# Nanobody design against [Ribosomal protein bS18]-alanine N-acetyltransferase

Target, the enzyme from Rubrobacter: MGEGGAPVLRPMQRSDLDAVMEIERVSFETPWSRWSYAAELKSPFSTYLVLELEGRLAGYIGAKRIADELHIMTVAVRPDCRRQGWARRLLRAVLEANPGVVRVHLEVRRGNYPARRLYESLGFEPVGVRPRYYEGREDAILMSLNL

Starting nanobody, numbered sequentially along the chain: DVQLVESGGGLVQAGGSLRLSCAASGFTFSFDFMYWGRQAPGKGREWVSGISGYSGRTAYASSVKGRFTISRDNAKNTLYLQMNNLKPEDTALYYCVKDGFAGGSGDTAGRAKMYWGQGTQVTVSS

A model of the two together, with the target as the first chain:
């Protein structure tokens, strides 16, 4: 098992954006634009990481931080890599990159039970609802993790 | 519907001060991270400052730290940016920004939905 087969977690770079957009388009009904990702990479408040498997992007995570609070902006895993624990690994990696954070926030579609179960298994709890947040028709569940 | 309306921009001499306001509606303001961003002519957007919801923690870009102060009044659903000791390089269209999380599909994806106001112009003359 060569070193090239081991998972790589590293900062997202502008050169990753083609591969990021491929995953984005199949993961989200309303994808961010390439321009939005480019802007996030320049933000001093942001941490964006990619996961590579065998030299190919398998997923990514992005977060914004204000002092000791972190907001997960995006997390996605390429469909053929899902259900193998990579989203959990990405979530842990962004926390490790942000030592001293005491509260983490995210939103998730009310009907996205697999993601909700993942977040609950990491200790996130529901703290609110944003009515009709997604496409004007599906609620978001606001979740928070105290550390 | 989320609405963010900035005001308070204008023309000011270098060394002067301005206070920007952002009236927010259509969401529970006190939960959300809020930000100021800006865009100088011919340049990309840059983040200026951010403030968390409940605890009111703040962060600043290095170029404005010590000169700008972000604050919020949750009772009035209003975000502020106090800008002191303004410099010509601060000339930009200033945006109030709310982030949020747009959901993904399946068991792994999640994504924030970002809302930007229309902006208020700040011009600093030398």
């Amino acid at each position: 098992m060569g070193e090239g087969g081991a998972p790589v977690l590293r900062p997202m770079q502008r050169s990753d954006l083609d591969a990021v957009m491929e995953i984005e388009r199949v993961s989200f009904e309303t994808p961010w634009s390439r321009w939005s990702y480019a802007a996030e990479l320049k933000s001093p408040f942001s941490t964006y990481l990619v996961l590579e498997l065998e030299g190919r992007l398998a997923g990514y995570i992005g977060a914004k931080r204000i002092a000791d609070e972190l907001h997960i902006m995006t997390v996605a895993v390429r469909p053929d890599c899902r259900r193998q624990g990579w989203a959990r690994r990405l979530l842990r990696a962004v926390l490790e990159a942000n030592p001293g954070v005491v509260r983490v926030h995210l939103e998730v579609r009310r009907g996205n039970y697999p993601a909700r179960r993942l977040y609950e298994s990491l200790g996130f709890e529901p703290v609110g609802v944003r009515p009709r947040y997604y496409e004007g028709r599906e609620d978001a569940i606001l979740m928070s993790l105290n550390l | 519907d989320v609405q963010l309306v900035e005001s308070g921009g204008g023309l000011v001499q270098a060394g002067g001060s301005l206070r920007l306001s952002c009236a927010a509606s259509g969401f529970t303001f006190s939960f959300d991270f809020m930000y100021w961003g800006r865009q100088a002519p011919g340049k990309g957007r840059e983040w200026v400052s951010g403030i968390s919801g409940y605890s009111g923690r703040t962060a600043y870009a290095s170029s404005v730290k010590g000169r700008f102060t972000i604050s919020r009044d949750n009772a009035k659903n209003t975000l502020y940016l106090q800008m002191n000791n303004l410099k010509p390089e601060d000339t930009a269209l200033y945006y109030c920004v709310k982030d949020g999380f747009a959901g993904g599909s399946g068991d792994t994806a999640g994504r924030a939905k970002m809302y930007w106001g229309q902006g208020t112009q700040v011009t600093v003359s030398s």

All structures and binding effects here are computed predictions, not measurements.

## Mutant 1

Swap Tyr35 to Asp, Ala59 to Ile and Ser105 to Asn, and the nanobody ends up a far weaker predicted binder. Originally, Tyr35 and Ala59 rest against target Phe45 and Ile66, while Ser105 hydrogen-bonds to target Ser27. The mutant cannot be placed reliably, so contacts cannot explain the loss. The starting sequence remains the working design.

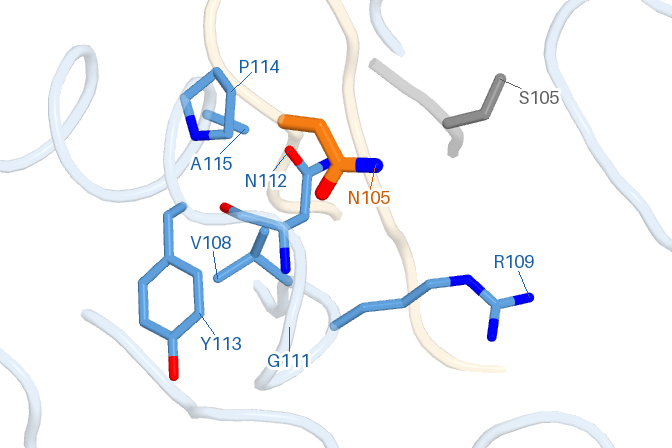
Ser105 to Asn, overlaid on the earlier pose, with the old side chain gray, the new orange, and target residues including Arg109 and Asn112 blue. Here and below, any dashes link polar atoms that lie close in one sampled model; the text follows the consensus of the predictions, so the two can differ.

## Mutant 2

With Thr108 to Asp, Ala109 to Val and Gly110 to Ile, predicted affinity comes out ahead of the working design. In CDR3, Asp108 adds hydrogen bonds to the target backbone at Val77 and Arg83, and Val109 reaches target Ala76. Ile110 keeps glycine's backbone bonds while packing against target Val75 and Tyr119, plausibly filling empty hydrophobic space. All three swaps carry forward.

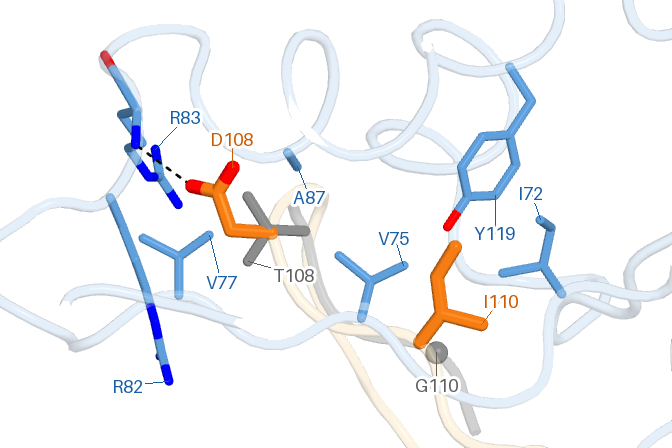
Thr108 to Asp and Gly110 to Ile, with target Val75, Val77, Arg83 and Tyr119.

## Mutant 3

Ser55 to Thr and Ile110 to Leu versus the working design: stronger predicted binding. In CDR2, Thr55 retains the hydrogen bond to target Glu69 and adds packing there. Leu110 extends its contacts to target Ile72 and Leu106, perhaps because branching farther from the backbone suits this pocket. Both swaps are kept.

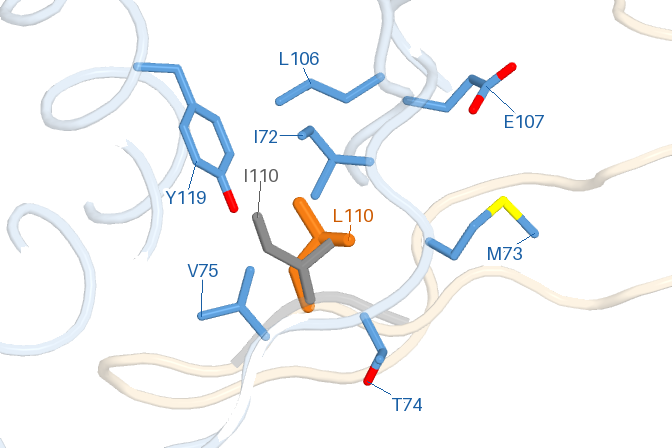
Ile110 to Leu among target Ile72, Val75, Leu106 and Tyr119.

## Mutant 4

Swap Ser52 to Tyr, Tyr54 to His and Gly100 to Leu, and modelled binding ends up far weaker. Tyr52 trades serine's hydrogen bond with target Glu69 for one with target His105, which position 54 stops touching. Leu100 meets target Tyr133, but neighbouring Asp99 loses target His71. Disturbed polar contacts may outweigh the added packing, and the working design stands.

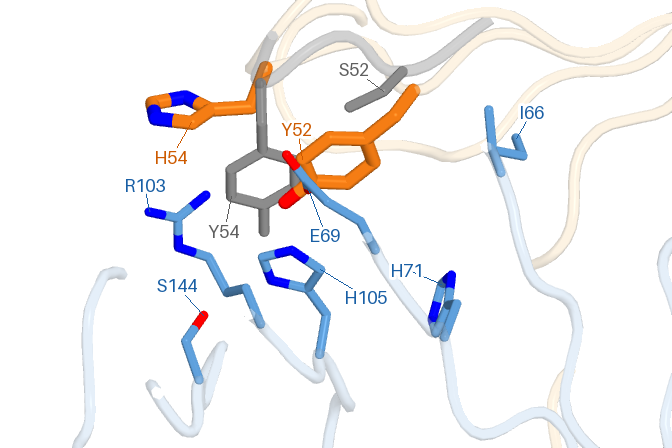
Ser52 to Tyr and Tyr54 to His near target Glu69 and His105.

## Mutant 5

The computed affinity of the Phe33 to Leu, Ala112 to Asn mutant comes out far behind the working design. Phe33, in CDR1, covers target Ile66, Glu69, Leu70, His71 and His105; leucine reaches only His71. Binder Asn112 still holds target Met73 but loses a backbone bond to target Trp32. Losing the broad ring is a plausible cause, though neither swap is tested alone. Both are dropped.

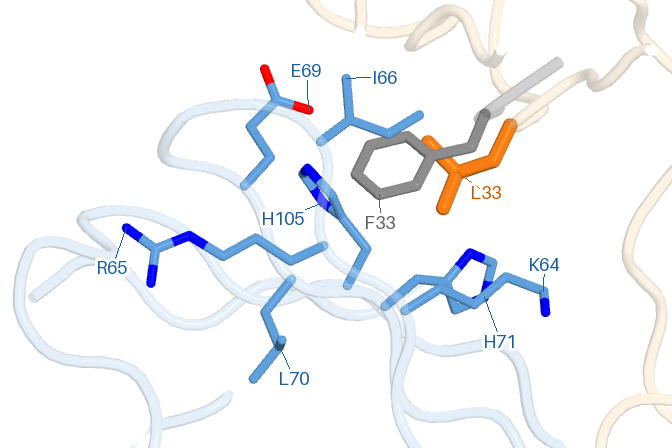
Phe33 to Leu beside target Ile66, His71 and His105.

## Mutant 6

Asp32 to Glu, Thr55 to Ser and Ala102 to Val versus the working design: predicted to be far weaker. Glu32 preserves the salt bridge to target Arg130, Ser55 gives up packing on target Glu69, and Val102 only grazes target Tyr134. Binder Asp107 also stops packing against target Arg83. These modest changes hardly explain so large a drop. No swap is kept.

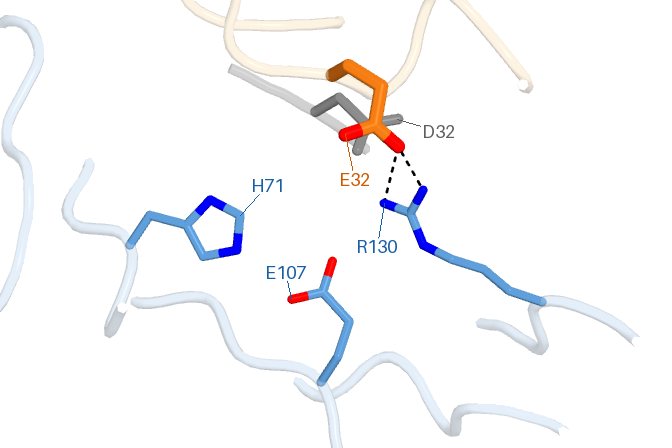
Asp32 to Glu with target His71, Glu107 and Arg130.

## Mutant 7

Swap Phe31 to Asn, Phe33 to Trp and Tyr54 to Arg, and the nanobody is expected to bind much like the working design, which stays. Trp33 covers the same patch as phenylalanine. Asn31 lets go of target Val127 and Leu142, and Arg54 of target His105, suggesting that those contacts are dispensable or compensated here.

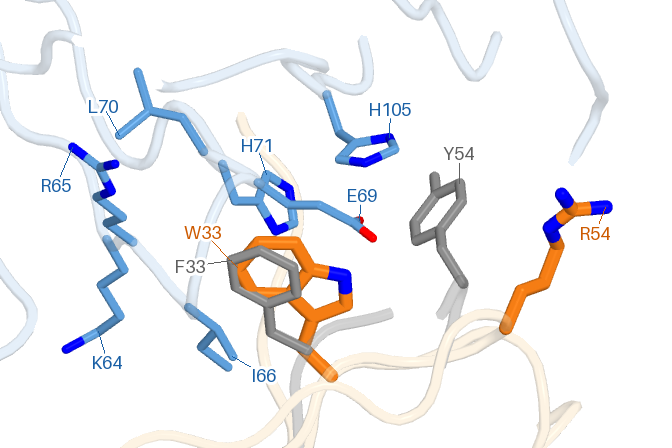
Phe33 to Trp and Tyr54 to Arg near target Ile66, His71 and His105.

## Mutant 8

With Thr28 to Tyr, Tyr35 to Gly and Ser52 to Glu, predicted affinity falls far behind the working design. No dependable pose emerges, so explanations are tentative. Glycine removes the ring that lay against target Lys64, and Glu52 could repel target Glu69, serine's former hydrogen-bond partner. Thr28 had little contact to lose. The mutant is set aside.

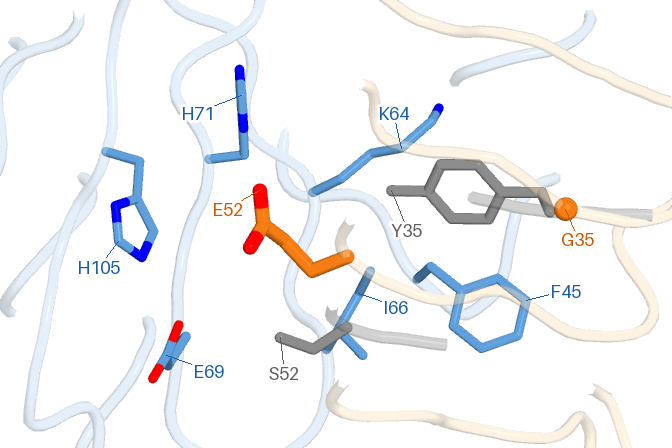
Ser52 to Glu and Tyr35 to Gly, with target Phe45, Lys64 and Glu69.

## Mutant 9

Gly100 to Leu, Gly103 to Glu and Leu110 to Met versus the working design: stronger in the model. Where both glycines only brushed the surface, Leu100 lies against target Arg130 and Tyr133, and Glu103 pairs with positively charged target Arg109. Met110 keeps leucine's contacts except target Tyr119. Nearby, Asp99 gains a salt bridge to target Lys64, and Phe101 adds target His105 and Leu142. Replacing flexible glycines may help seat the loop. All three swaps carry forward.

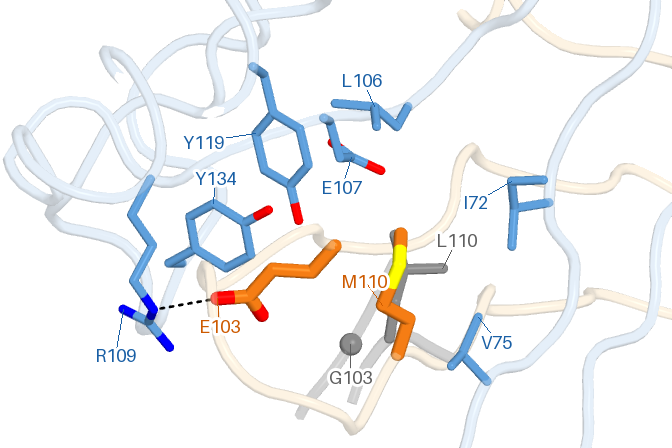
Leu110 to Met and Gly103 to Glu, with target Ile72, Leu106, Arg109 and Tyr134.

## Mutant 10

Swap Leu100 to Phe and Phe101 to Ile, and predicted binding ends up weaker. Phe100 keeps target Tyr133 but loses Arg130. Ile101 leaves target His71, His105, Leu106 and Leu142, touching Met73 instead, which suggests that a branched side chain cannot stand in for the flat ring. The working design is unchanged.

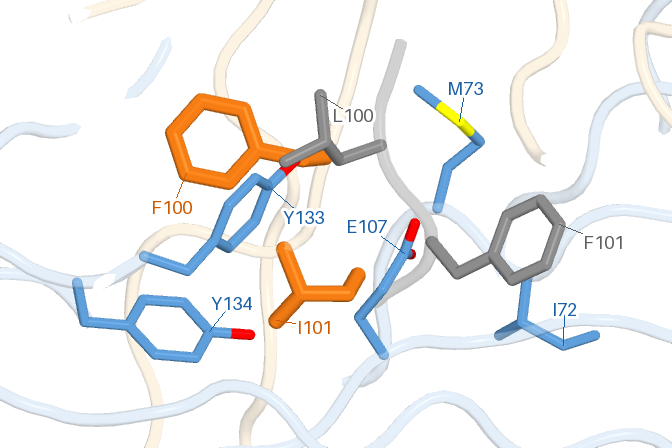
Phe101 to Ile and Leu100 to Phe near target Met73 and Tyr133, with the old binder overlaid on the new pose.

## Mutant 11

The expected affinity of the Phe101 to Trp, Gly104 to Arg mutant trails the working design. Trp101 touches only target Tyr134, possibly being too large for phenylalanine's pocket. Arg104 reaches target Ser27 but forfeits glycine's backbone pairing with target Glu107. Neither swap is retained.

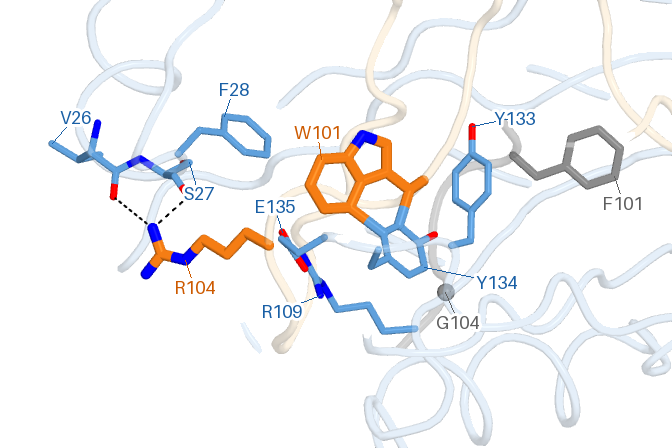
Phe101 to Trp and Gly104 to Arg near target Ser27 and Tyr134, with the old binder overlaid on the new pose.

## Mutant 12

Glu103 to Trp, Asp107 to Tyr and Arg111 to Thr versus the working design: far weaker computed binding. Position 103 loses its salt bridge to target Arg109, and position 111 its bridge to target Glu24, along with contacts to target Trp32 and Tyr37. Tyr107 picks up target Pro114, and the pose shifts. Lost charge pairing probably contributes, and the swaps are discarded.

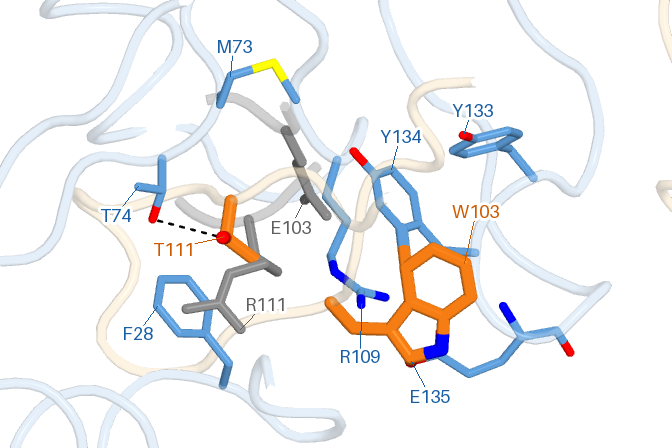
Arg111 to Thr and Glu103 to Trp, with target Phe28, Thr74 and Arg109.

## Mutant 13

Swap Asp99 to Glu and Phe101 to Tyr, and the nanobody is predicted to bind more weakly. Glu99 hydrogen-bonds to target His71 instead of bridging to Lys64. Tyr101 moves from target His105 and Leu142 toward Val108 and Tyr134. Even small extensions seem hard to accommodate here, and the working design stays.

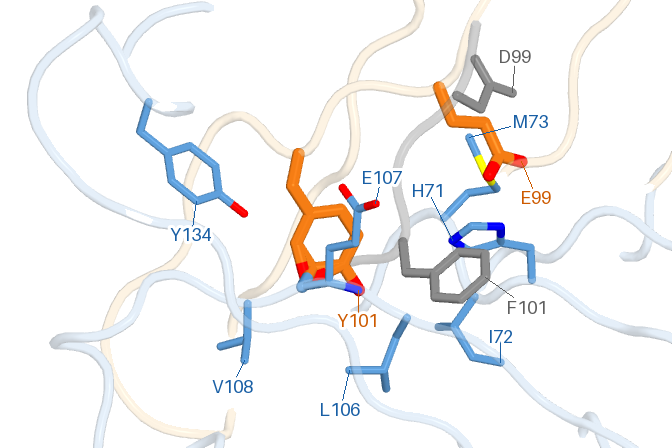
Phe101 to Tyr and Asp99 to Glu near target His71 and Glu107, with the old binder overlaid on the new pose.

## Mutant 14

With Phe31 to Asp, Phe101 to Tyr and Glu103 to Ser, modelled affinity comes out behind the working design. Tyr101 hydrogen-bonds to target His71 but again misses His105, and neither it nor Asp31 packs against target Leu142. Ser103 replaces the salt bridge to target Arg109 with a presumably weaker hydrogen bond. Nothing carries forward.

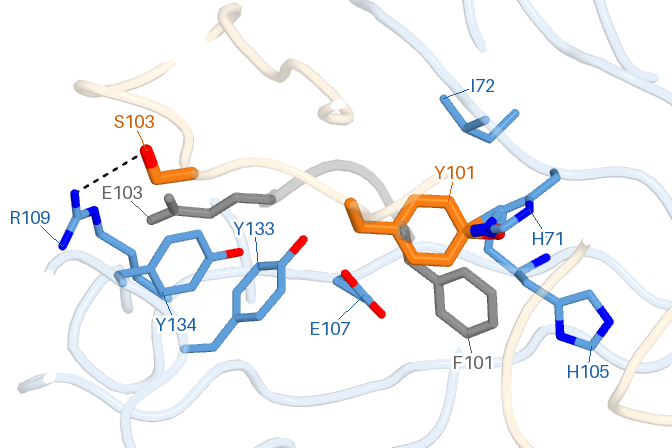
Phe101 to Tyr and Glu103 to Ser, with target His71, Glu107 and Arg109.

## Mutant 15

Asp32 to Glu and Phe33 to Trp versus the working design: far weaker, by prediction. Both positions keep their partners, yet Asp99 loses its bridge to target Lys64, and Phe101 loses target His105 and Leu142. Extra bulk in CDR1 may displace CDR3. Both swaps are dropped.

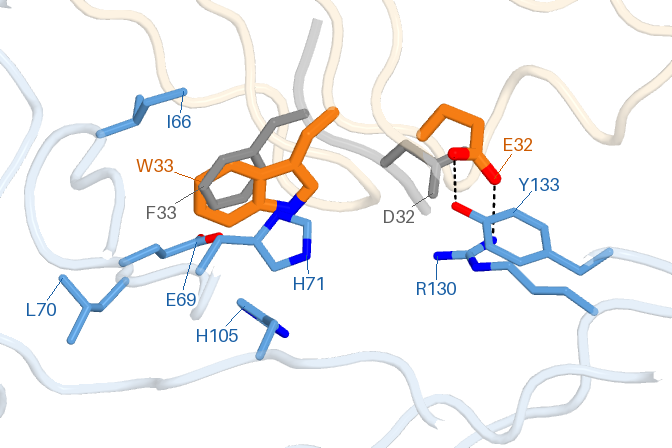
Phe33 to Trp and Asp32 to Glu near target His71, His105 and Arg130.

## Mutant 16

Swap Phe33 to Trp and Glu103 to Gly, and computed binding ends up far weaker. Gly103 holds target Arg109 only through its backbone. Trp33 keeps its patch, but Asp99 and Phe101 suffer the same losses as in mutant 15. Tryptophan was tolerated in mutant 7, so its cost may depend on accompanying swaps or the reshaped CDR3. The working design stands.

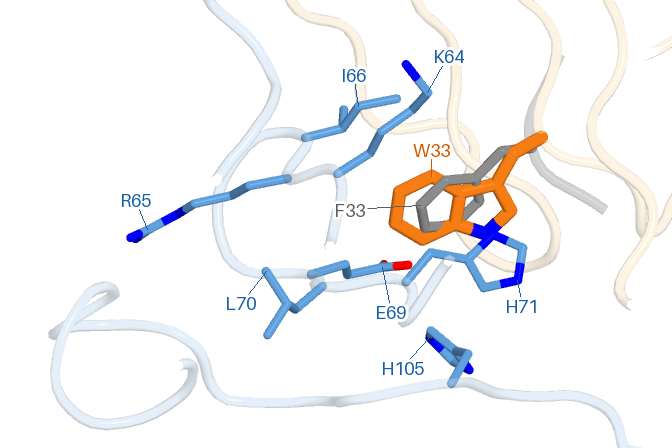
Phe33 to Trp beside target Lys64, Ile66, His71 and His105.

## What the target wants

The best design is mutant 9, which includes the swaps retained from mutants 2 and 3 and is predicted to bind far better than the start: DVQLVESGGGLVQAGGSLRLSCAASGFTFSFDFMYWGRQAPGKGREWVSGISGYTGRTAYASSVKGRFTISRDNAKNTLYLQMNNLKPEDTALYYCVKDLFAEGSGDDVMRAKMYWGQGTQVTVSS

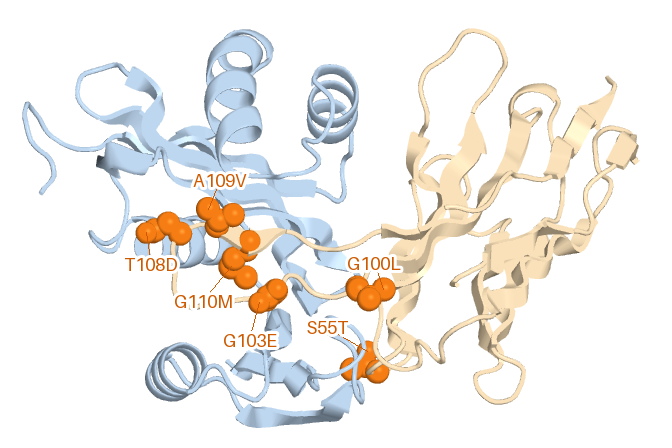
The final complex, with the target pale blue, the binder pale orange and side chains that differ from the start as orange spheres.

The predictions favor a CDR3 that pairs with the target backbone at Met73, Val75, Val77 and Glu107 while filling adjacent pockets. On the binder, that means leucine or methionine at 110 and phenylalanine at 101, supported by Leu100, Asp108 and Val109. They also favor complementary charges: binder Asp99, Glu103 and Arg111 opposite target Lys64, Arg109 and Glu24, respectively. Outside CDR3, they favor aromatic Phe33 and Tyr35, with small hydroxyl side chains at 52 and 55 facing target Glu69.

The same predictions argue against removing those salt bridges, reshaping the ring at 101, enlarging positions 32 or 52, and shrinking position 33 or, with this CDR3, enlarging it. Every mutant combines swaps, so these preferences for individual positions remain inferences.